# Designing a Minibinder for an Acyl-CoA Dehydrogenase C-Terminal Domain

The target is an acyl-CoA dehydrogenase/oxidase C-terminal domain-containing protein from Actinomycetes. Enzymes of the acyl-CoA dehydrogenase family are best known for oxidizing fatty acyl-CoA molecules.

The chosen site is mostly helical, and its chemistry is mixed. Greasy residues such as L141, A142, V172, V175 and V224 lie among charged ones such as K118, E145, R152 and R179. A binder has to cover the first group without leaving the second poorly matched. The starting design, a 91-residue minibinder, approaches the site mainly with helices 1 and 2, and helix 3 adds a contact at K118.

Target sequence: MVDVPFLGPVLADDLARHLDTERGDATIAVDGLAFDTRGYRRALLISGTTVLAAELDTDHCGADLTRVTTGIAGSPRRVGEVAADTAGRWRALALVATAADLLGAARGAHALAGDYAKIREQYGKTIGSYQAVAHLLAESLALIEGSISILRHAAWAVDELEPAAALHAARVAKVYCGRATRTVCETAVQVHGGIGNTWDCPAHVYLRRALTSTELWPVSLKEVGRGLS

Starting design: DRAALDGFWYAFARFWLIMEDDDDGDELYEEAYEELSELWQTYARKLAAVFEDLSQGRLTEAEMRERSEEATAEFHDDGARAMVRAFERRQ

Here is the predicted structure of the unmutated complex.
């Protein structure tokens, strides 16, 4: 279970506990970009089984409404090595934790859309009473129910299975939850109509978070297909 | 039970993601995918009917939850059987 507001620093601390290095002072970087960087000066990253550290380029910050990102400065320096099984388990944990963050965004967006559908009226009825809107919200609920179960399975796998099996379960959860969350958030924007893309409505904030979180540790559909036969 | 439900959804997600992609699995699981797609649509329609009844004042929130849980259990039961049939056909 990961339900902290700073996913990057939590993952960095978990990685660091396998090394003789300071904890609590870093976030995580992926492909040259660190995330959840408010209050942090450096990031950890992993390449194969090698753990590296880099300083953050605090002069060049990017941010969406829900997450601050920062480029790294200079070349990363090696700080240690972890066992292959440790790296695999950490990657599975990162995927599960990111899927949990996605599910949180989906639940928030769905609640927002549901609340709006109950109060907004057009043509004398709440919009939630029209079949097209009800069907969209029903599909969102089904996606969320499935995502909860899939995430629970993956979290169990990280705790109980061999790292390769845990990683596979985590990949399935990451892809399914990412796609489900995007759909749920897009529905929330659609249900809000014209206001869904304005700063007065948080539906687009959930969608932006879903899109950025999906791109963390991207997983291809080929990777989730292995072992199905 | 809950472990069985979680396992079902995991298996469903693997089938659904692979079959929605046009590369892998289509030929091996096509019949099961079609069946699961129909079951999903039936599930969504049942949930939509529940939302419509709630919005028109014909259900309480508690009744809505109960009917939604029943629809979910039905999808689980029917979907699990469909996947079992697919595995048996391959043997």
């Amino acid at each position: 279970m990961v339900d902290v507001p700073f996913l990057g620093p939590v993952l960095a601390d978990d990685l660091a506990r396998h090394l003789d290095t300071e904890r609590g002072d870093a976030t995580i970087a992926v492909d040259g970009l660190a995330f959840d960087t408010r209050g942090y000066r450096r990031a950890l990253l992993i390449s194969g089984t090698t753990v590296l550290a880099a300083e953050l380029d605090t002069d060049h910050c990017g941010a969406d409404l829900t997450r601050v990102t920062t480029g790294i400065a200079g070349s990363p320096r090696r700080v240690g090595e972890v066992a292959a099984d440790t790296a695999g388990r950490w990657r599975a944990l990162a995927l599960v934790a990111t899927a949990a963050d996605l599910l949180g965004a989906a639940r928030g967006a769905h609640a927002l859309a549901g609340d709006y559908a109950k109060i907004r009226e057009q043509y004398g009825k709440t919009i939630g009473s029209y079949q097209a809107v009800a069907h969209l919200l029903a599909e969102s609920l089904a996606l969320i129910e499935g995502s909860i179960s899939i995430l629970r399975h993956a979290a169990w796998a990280v705790d109980e299975l061999e790292p390769a099996a845990a990683l596979h379960a985590a990949r399935v959860a990451k892809v399914y939850c990412g796609r489900a969350t995007r759909t749920v958030c897009e529905t929330a924007v659609q249900v809000h109509g014209g206001i869904g893309n304005t700063w007065d409505c948080p539906a687009h904030v959930y969608l932006r978070r879903a899109l950025t979180s999906t791109e963390l540790w991207p997983v291809s559909l080929k990777e989730v297909g292995r072992g199905l036969s | 039970d809950r472990a069985a439900l979680d396992g079902f959804w995991y298996a469903f997600a693997r089938f659904w993601l692979i079959m929605e992609d046009d590369d892998d699995g289509d030929e091996l699981y096509e019949e099961a995918y079609e069946e699961l797609s129909e079951l999903w649509q039936t599930y969504a329609r049942k949930l939509a009917a529940v939302f419509e009844d709630l919005s028109q004042g014909r259900l309480t929130e508690a009744e809505m939850r109960e009917r939604s849980e029943e629809a979910t259990a039905e999808f689980h039961d029917d979907g699990a059987r469909a996947m079992v049939r697919a595995f048996e056909r391959r043997q």

Structures and binding effects alike come from a prediction model's view of the interface; nothing here was measured in a lab. Each mutant is compared with the running best, which at first is the starting design.

## 1. W40->R

W40, on binder helix 2, covers target residues A142 and L143. What happens when this broad aromatic becomes a long, positively charged arginine?

Result: The mutant ranks worse, so W40 stays. R40 keeps only a slight contact with L143 and loses A142. Nearby, A48 no longer reaches H135, and S55 loses S129. A likely reason is that a charged side chain is a poor substitute for an aromatic one against an apolar patch.

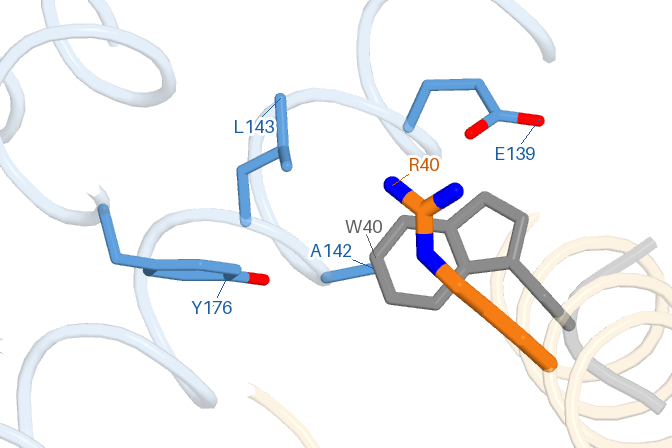
W40->R in close-up, with the old side chain in gray, the new one in orange and target residues E139, A142, L143 and Y176 in blue. The close-ups each come from a single predicted structure, whose polar contacts are dashed; the description keeps to bonds found in a majority of the models.

## 2. L17->A

L17, on binder helix 1, touches V175, Y176, R179, L221 and V224 of the target. Can alanine, which keeps the greasy character but little of the bulk, do the same job?

Result: The modelled interface deteriorates sharply, and the change is dropped. The model no longer places the mutant with confidence, so there are no new contacts to read. The inference is that alanine is too small to fill the space leucine occupies among these residues.

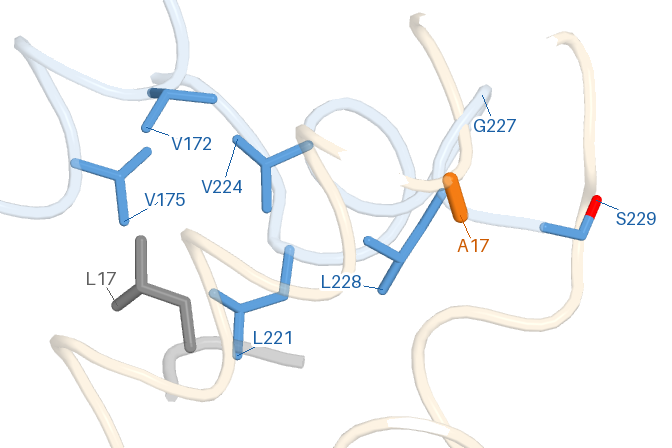
L17->A, laid onto the earlier design's pose, near target residues V175, L221 and V224.

## 3. Y10->M

Y10, on binder helix 1, lies against H153, A169 and V172 and hydrogen-bonds to H168 of the target. Methionine gives up the ring and the hydroxyl for a flexible, apolar chain. Is that a good exchange?

Result: The mutant ranks better and becomes the running best. M10 loses the hydrogen bond to H168 but keeps H153, A169 and V172, and adds I150 and A154. W9 also gains I150, while L17 loses L221. Apolar contact probably suits this mostly greasy pocket better than the single polar link did.

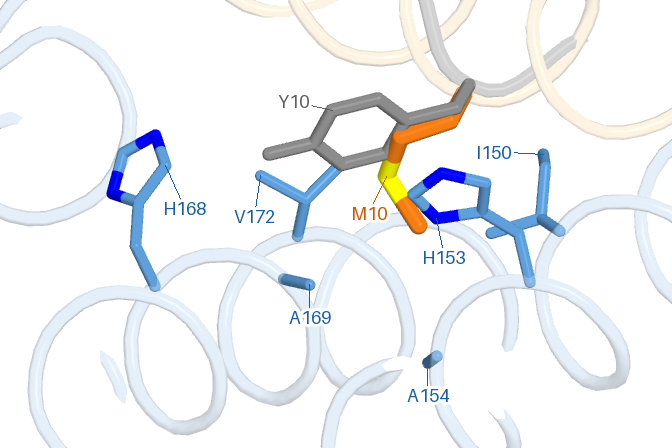
Y10->M beside target residues I150, H153, A154, H168, A169 and V172.

## 4. M10->N with E20->R

Two helix 1 positions change together. M10 becomes a short, polar asparagine, and E20, which forms a salt bridge with the target's R179, becomes a positively charged arginine. Can the interface absorb both?

Result: It is predicted to weaken binding by a large margin, and neither change is kept. The model has no reliable placement for either new side chain. Asparagine brings polarity to an apolar pocket, and arginine would set like charges near each other at R179. Either could plausibly do harm, but the pair cannot be separated.

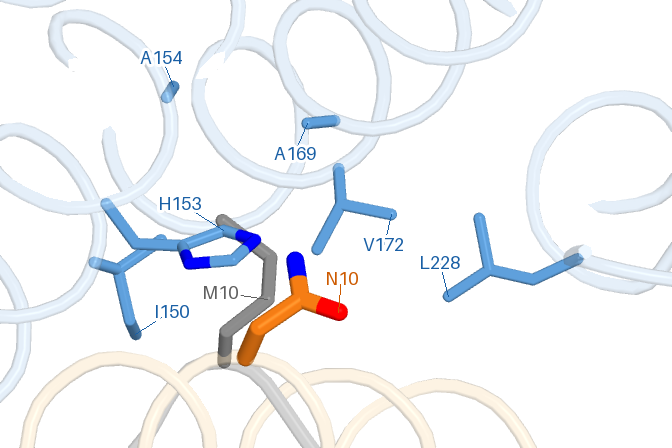
M10->N, from the double mutant, near target residues I150, H153, A154, A169 and V172.

## 5. S55->G

S55, on binder helix 2, makes only light contact with G128 and S129 of the target. Does removing its side chain altogether matter?

Result: The mutant ranks about level with the running best, which stays as it was. G55 still grazes G128 and S129, and now T126. Elsewhere L17 regains L221, E52 reaches Q131, and Q56 hydrogen-bonds to the backbone of S129. The serine side chain was probably contributing little.

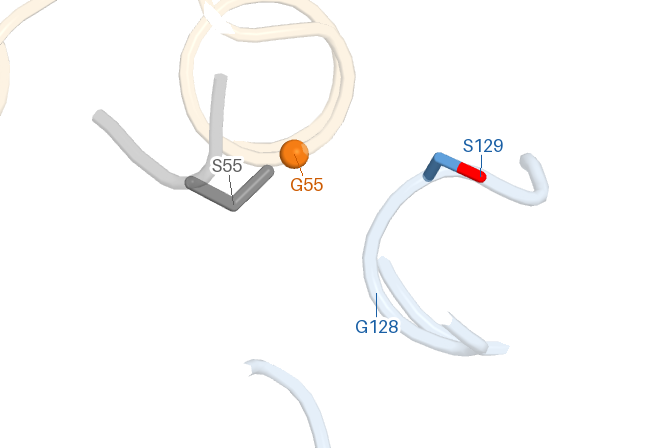
S55->G beside target residues G128 and S129.

## 6. T72->M

T72, on binder helix 3, has no steady contact with the target. Could a longer, apolar methionine find something to touch?

Result: Yes, though only lightly, and the mutant ranks better. It is the new running best. M72 brushes E145, W40 picks up E139, and R14 loses its packing on G227. These shifts are too small to explain the gain, so its cause stays open.

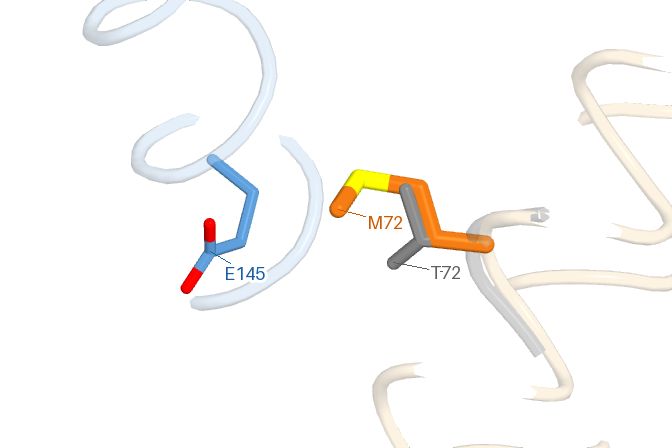
T72->M near target residue E145.

## 7. E52->Q with S55->I

Both changes fall on binder helix 2, near the target's S129. E52 and S55 touch that area only lightly. Here E52 swaps its charge for a neutral amide, and S55 becomes a bulky, greasy isoleucine. Does the pair grip better?

Result: The modelled interface improves, and both changes are carried forward. Q52 hydrogen-bonds to the backbone of S129 and packs against A134, while I55 settles on K118 and G128. F51 also gains K118, although R14 loses its hydrogen bond to H168. More contact at both positions fits the gain, but nothing here shows how much each one adds.

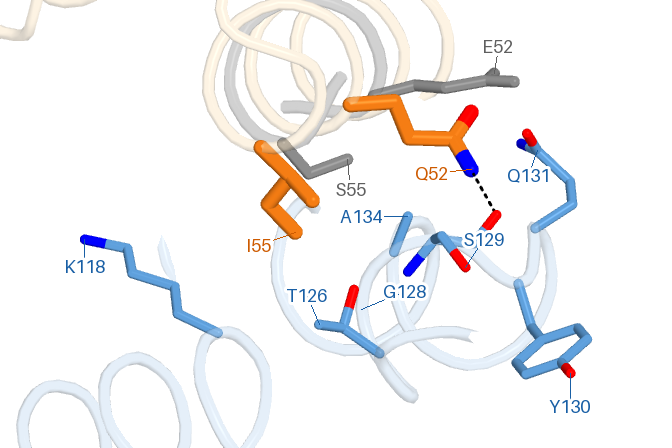
E52->Q and S55->I beside target residues K118, G128, S129 and A134.

## 8. R2->Q

R2, on binder helix 1, packs against the target's R152 even though both are positively charged. Does a neutral glutamine relieve a real problem?

Result: Predicted binding is essentially unchanged, so R2 stays. Q2 still packs on R152 and now hydrogen-bonds to it. The like charges were probably costing little, perhaps because D6 also pairs with R152.

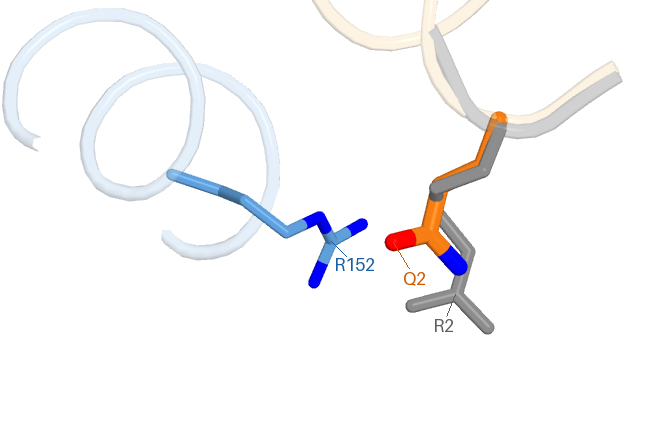
R2->Q beside target residue R152.

## 9. Y43->R

Y43, on binder helix 2, packs against A142 of the target. Can arginine, long but charged, hold that spot?

Result: The mutant ranks far worse and is set aside. R43 makes no steady contact with the target, and L47 loses both L141 and A142. M72 moves onto A142, but that does not make up the loss. As a charged residue, arginine is probably a poor match for this small apolar surface.

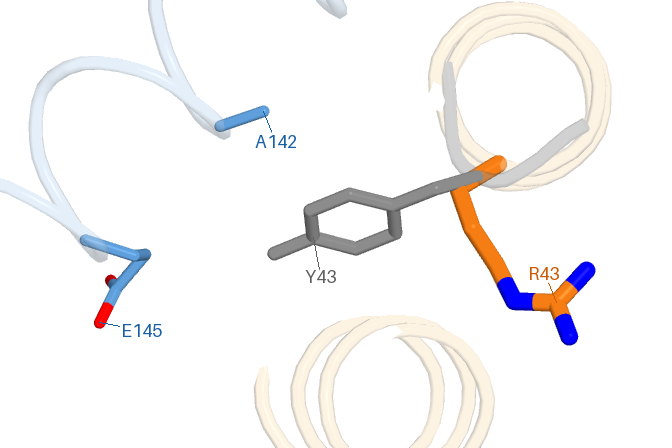
Y43->R near target residues A142 and E145.

## 10. Y29->E with F51->Y

Both positions are on binder helix 2. Y29 has no steady contact with the target in the running best, while F51 covers K118, G128, A134 and L137. Y29 becomes a negatively charged glutamate, and F51 gains a hydroxyl as tyrosine. Does the balance shift?

Result: Hardly at all; the double mutant ranks about the same, and neither change is adopted. E29 also stays clear of the target. Y51 keeps L137 but loses its other three contacts. Those losses do not show up in the ranking, and the contacts do not say why.

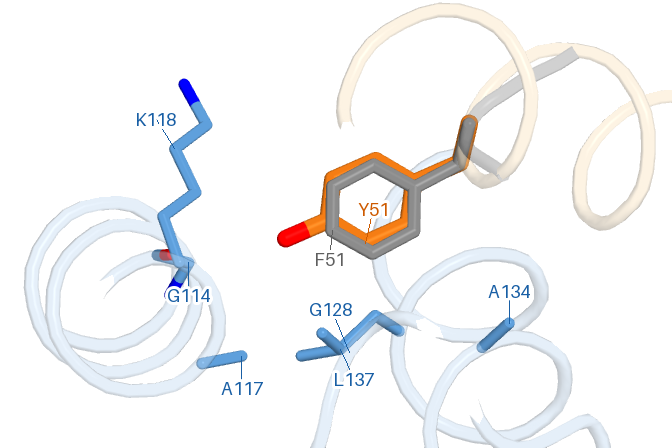
F51->Y, from the double mutant, beside target residues K118, G128, A134 and L137.

## 11. E61->D

E61, on binder helix 3, forms a salt bridge with the target's K118. Aspartate carries the same charge on a shorter side chain. Is it long enough?

Result: The salt bridge disappears, yet the mutant ranks about even with the running best, and E61 remains. D61 has no steady contact with the target, and F51 loses K118. R14 regains its hydrogen bond to H168. The shorter reach probably explains the lost bridge, which seems to count for little in the prediction.

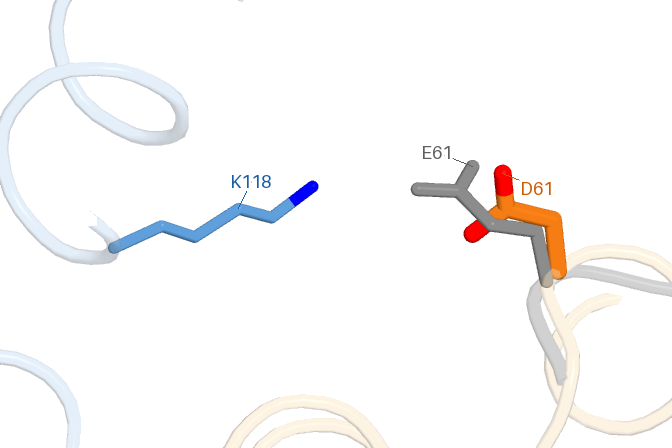
E61->D near target residue K118.

## 12. D6->P

D6, on binder helix 1, hydrogen-bonds to S149 and forms a salt bridge with R152 of the target. What if it becomes proline, which has no charge and fits poorly within most helices?

Result: The mutant is predicted to weaken binding severely, and D6 is retained. The model cannot settle on a placement for P6. Proline removes the charge that pairs with R152 and may also disturb the helix; this mutant cannot tell the two effects apart.

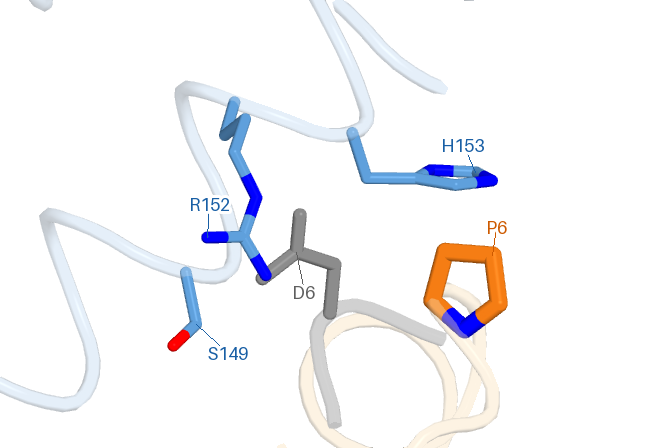
D6->P near target residues S149, R152 and H153.

## 13. L47->I with I55->S

Both changes are on binder helix 2. L47 packs against A138, L141 and A142 of the target, and I55 against K118 and G128. L47 becomes the similarly sized but branched isoleucine, and I55 returns to serine. Do the contacts hold?

Result: The interface is predicted to be far worse, and both changes are rejected. I47 keeps only A138, and S55 falls back to light contact with G128 and S129. F51 moves off K118 and G128 onto A138 and L141. Lost apolar contact may be the cause, but the pair does not reveal which change does more damage.

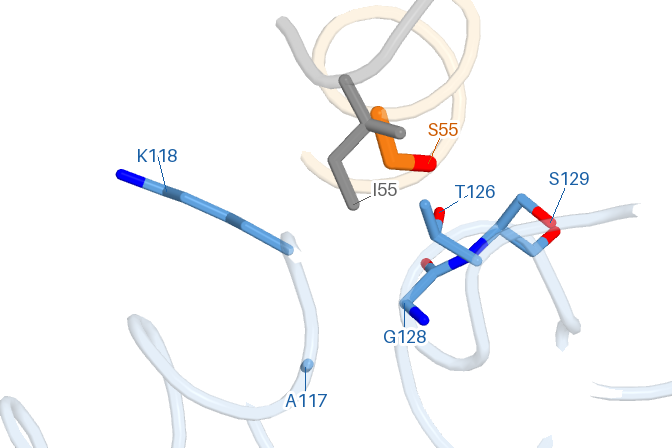
I55->S, from the double mutant, beside target residues K118, G128 and S129.

## 14. D6->E

Position 6 comes up again, this time with the charge kept. Glutamate is simply a longer version of aspartate. Can it still serve S149 and R152?

Result: No; the mutant ranks far worse, and D6 stays. Again the model finds no dependable placement for the new side chain. Since the charge is unchanged, the extra length is the likely problem.

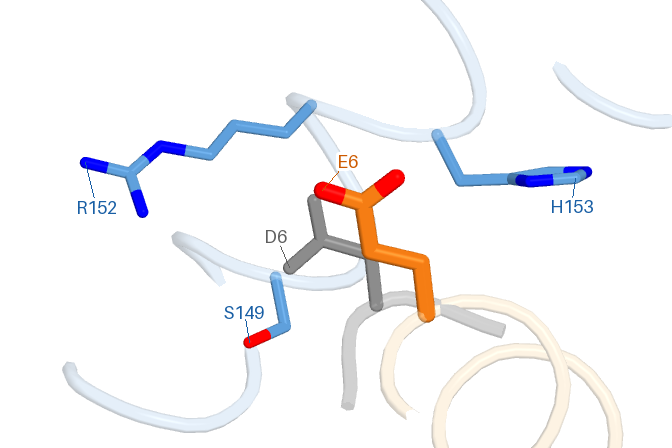
D6->E near target residues S149, R152 and H153.

## 15. L17->Y

L17 touches V175, Y176, R179 and V224 in the running best. Tyrosine offers more surface, plus a hydroxyl. Is bigger better here?

Result: The mutant ranks worse, so leucine stays. Y17 keeps all four contacts and adds L221, while M72 packs on E145 and M10 loses A154. The contact list alone does not explain the drop. Tyrosine's extra bulk or polarity may fit less comfortably.

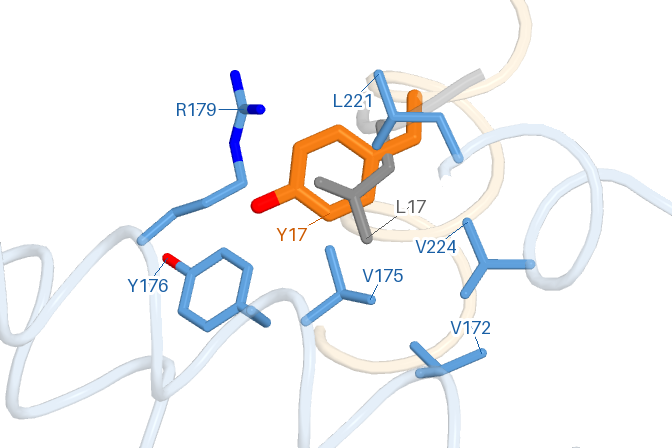
L17->Y beside target residues V175, Y176, R179, L221 and V224.

## 16. R2->S

Serine at position 2 is neutral, like glutamine, but much shorter. Does R152 of the target notice?

Result: There is no meaningful change in the ranking, and R2 is kept. S2 gives up the packing on R152 but hydrogen-bonds to it. With glutamine giving the same outcome, this position looks tolerant.

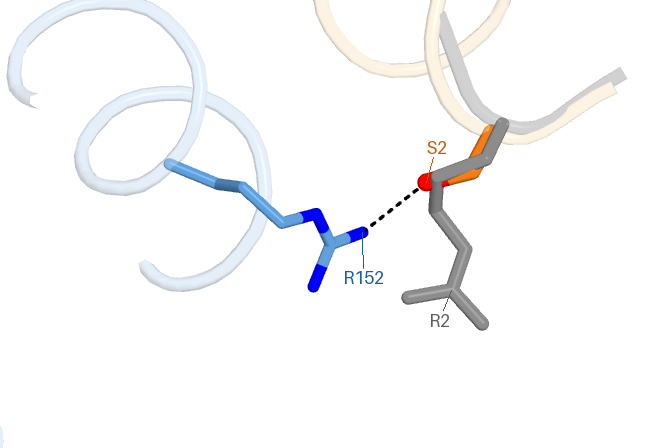
R2->S beside target residue R152.

## The final design

The overall best is the starting design plus Y10->M, T72->M, E52->Q and S55->I. It ranks far better than the start, and its interface is predicted with confidence. Whether it binds in reality is unknown.

Final design: DRAALDGFWMAFARFWLIMEDDDDGDELYEEAYEELSELWQTYARKLAAVFQDLIQGRLTEAEMRERSEEAMAEFHDDGARAMVRAFERRQ

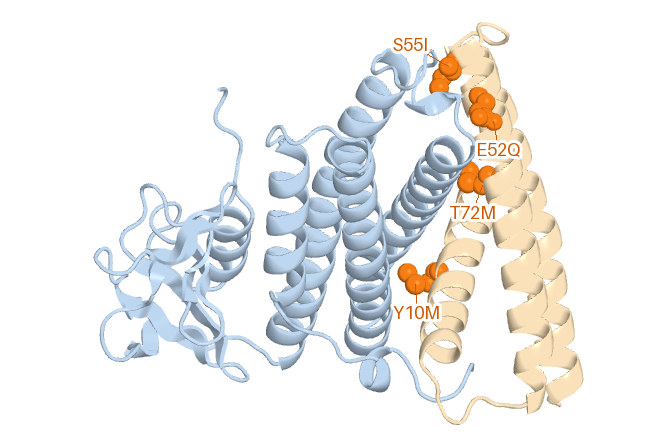
The whole final complex, with the target in pale blue, the binder in pale orange and the side chains that differ from the start shown as orange spheres.

## What this target wants from a binder

The predictions favor a helix 1 that is apolar where the target is apolar and precise where it is charged. Position 17 calls for leucine: alanine fares far worse and tyrosine worse, despite keeping its contacts. Position 10, facing I150, A154, A169 and V172, prefers methionine to tyrosine. Asparagine there was tried only alongside a change at E20, so its own cost is unknown. Position 6 calls for aspartate to meet S149 and R152, since neither proline nor the longer glutamate is tolerated.

On helix 2, W40 and Y43 should stay aromatic rather than become arginine near A142. L47 covers the same greasy stretch and is best left alone, although its isoleucine version was tested only together with a change at position 55. Near K118 and S129, glutamine at 52 and isoleucine at 55 are favored as a pair, while serine and glycine at 55 ranked alike before that pair came in.

Some positions leave room. R2 accepts glutamine or serine, and E61 can shorten to aspartate even though its salt bridge is lost. Methionine at 72 helps for reasons the contacts do not show. Above all, avoid placing charge against the apolar helices or shrinking the side chains that cover them, and do not assume that one more contact means a better predicted interface.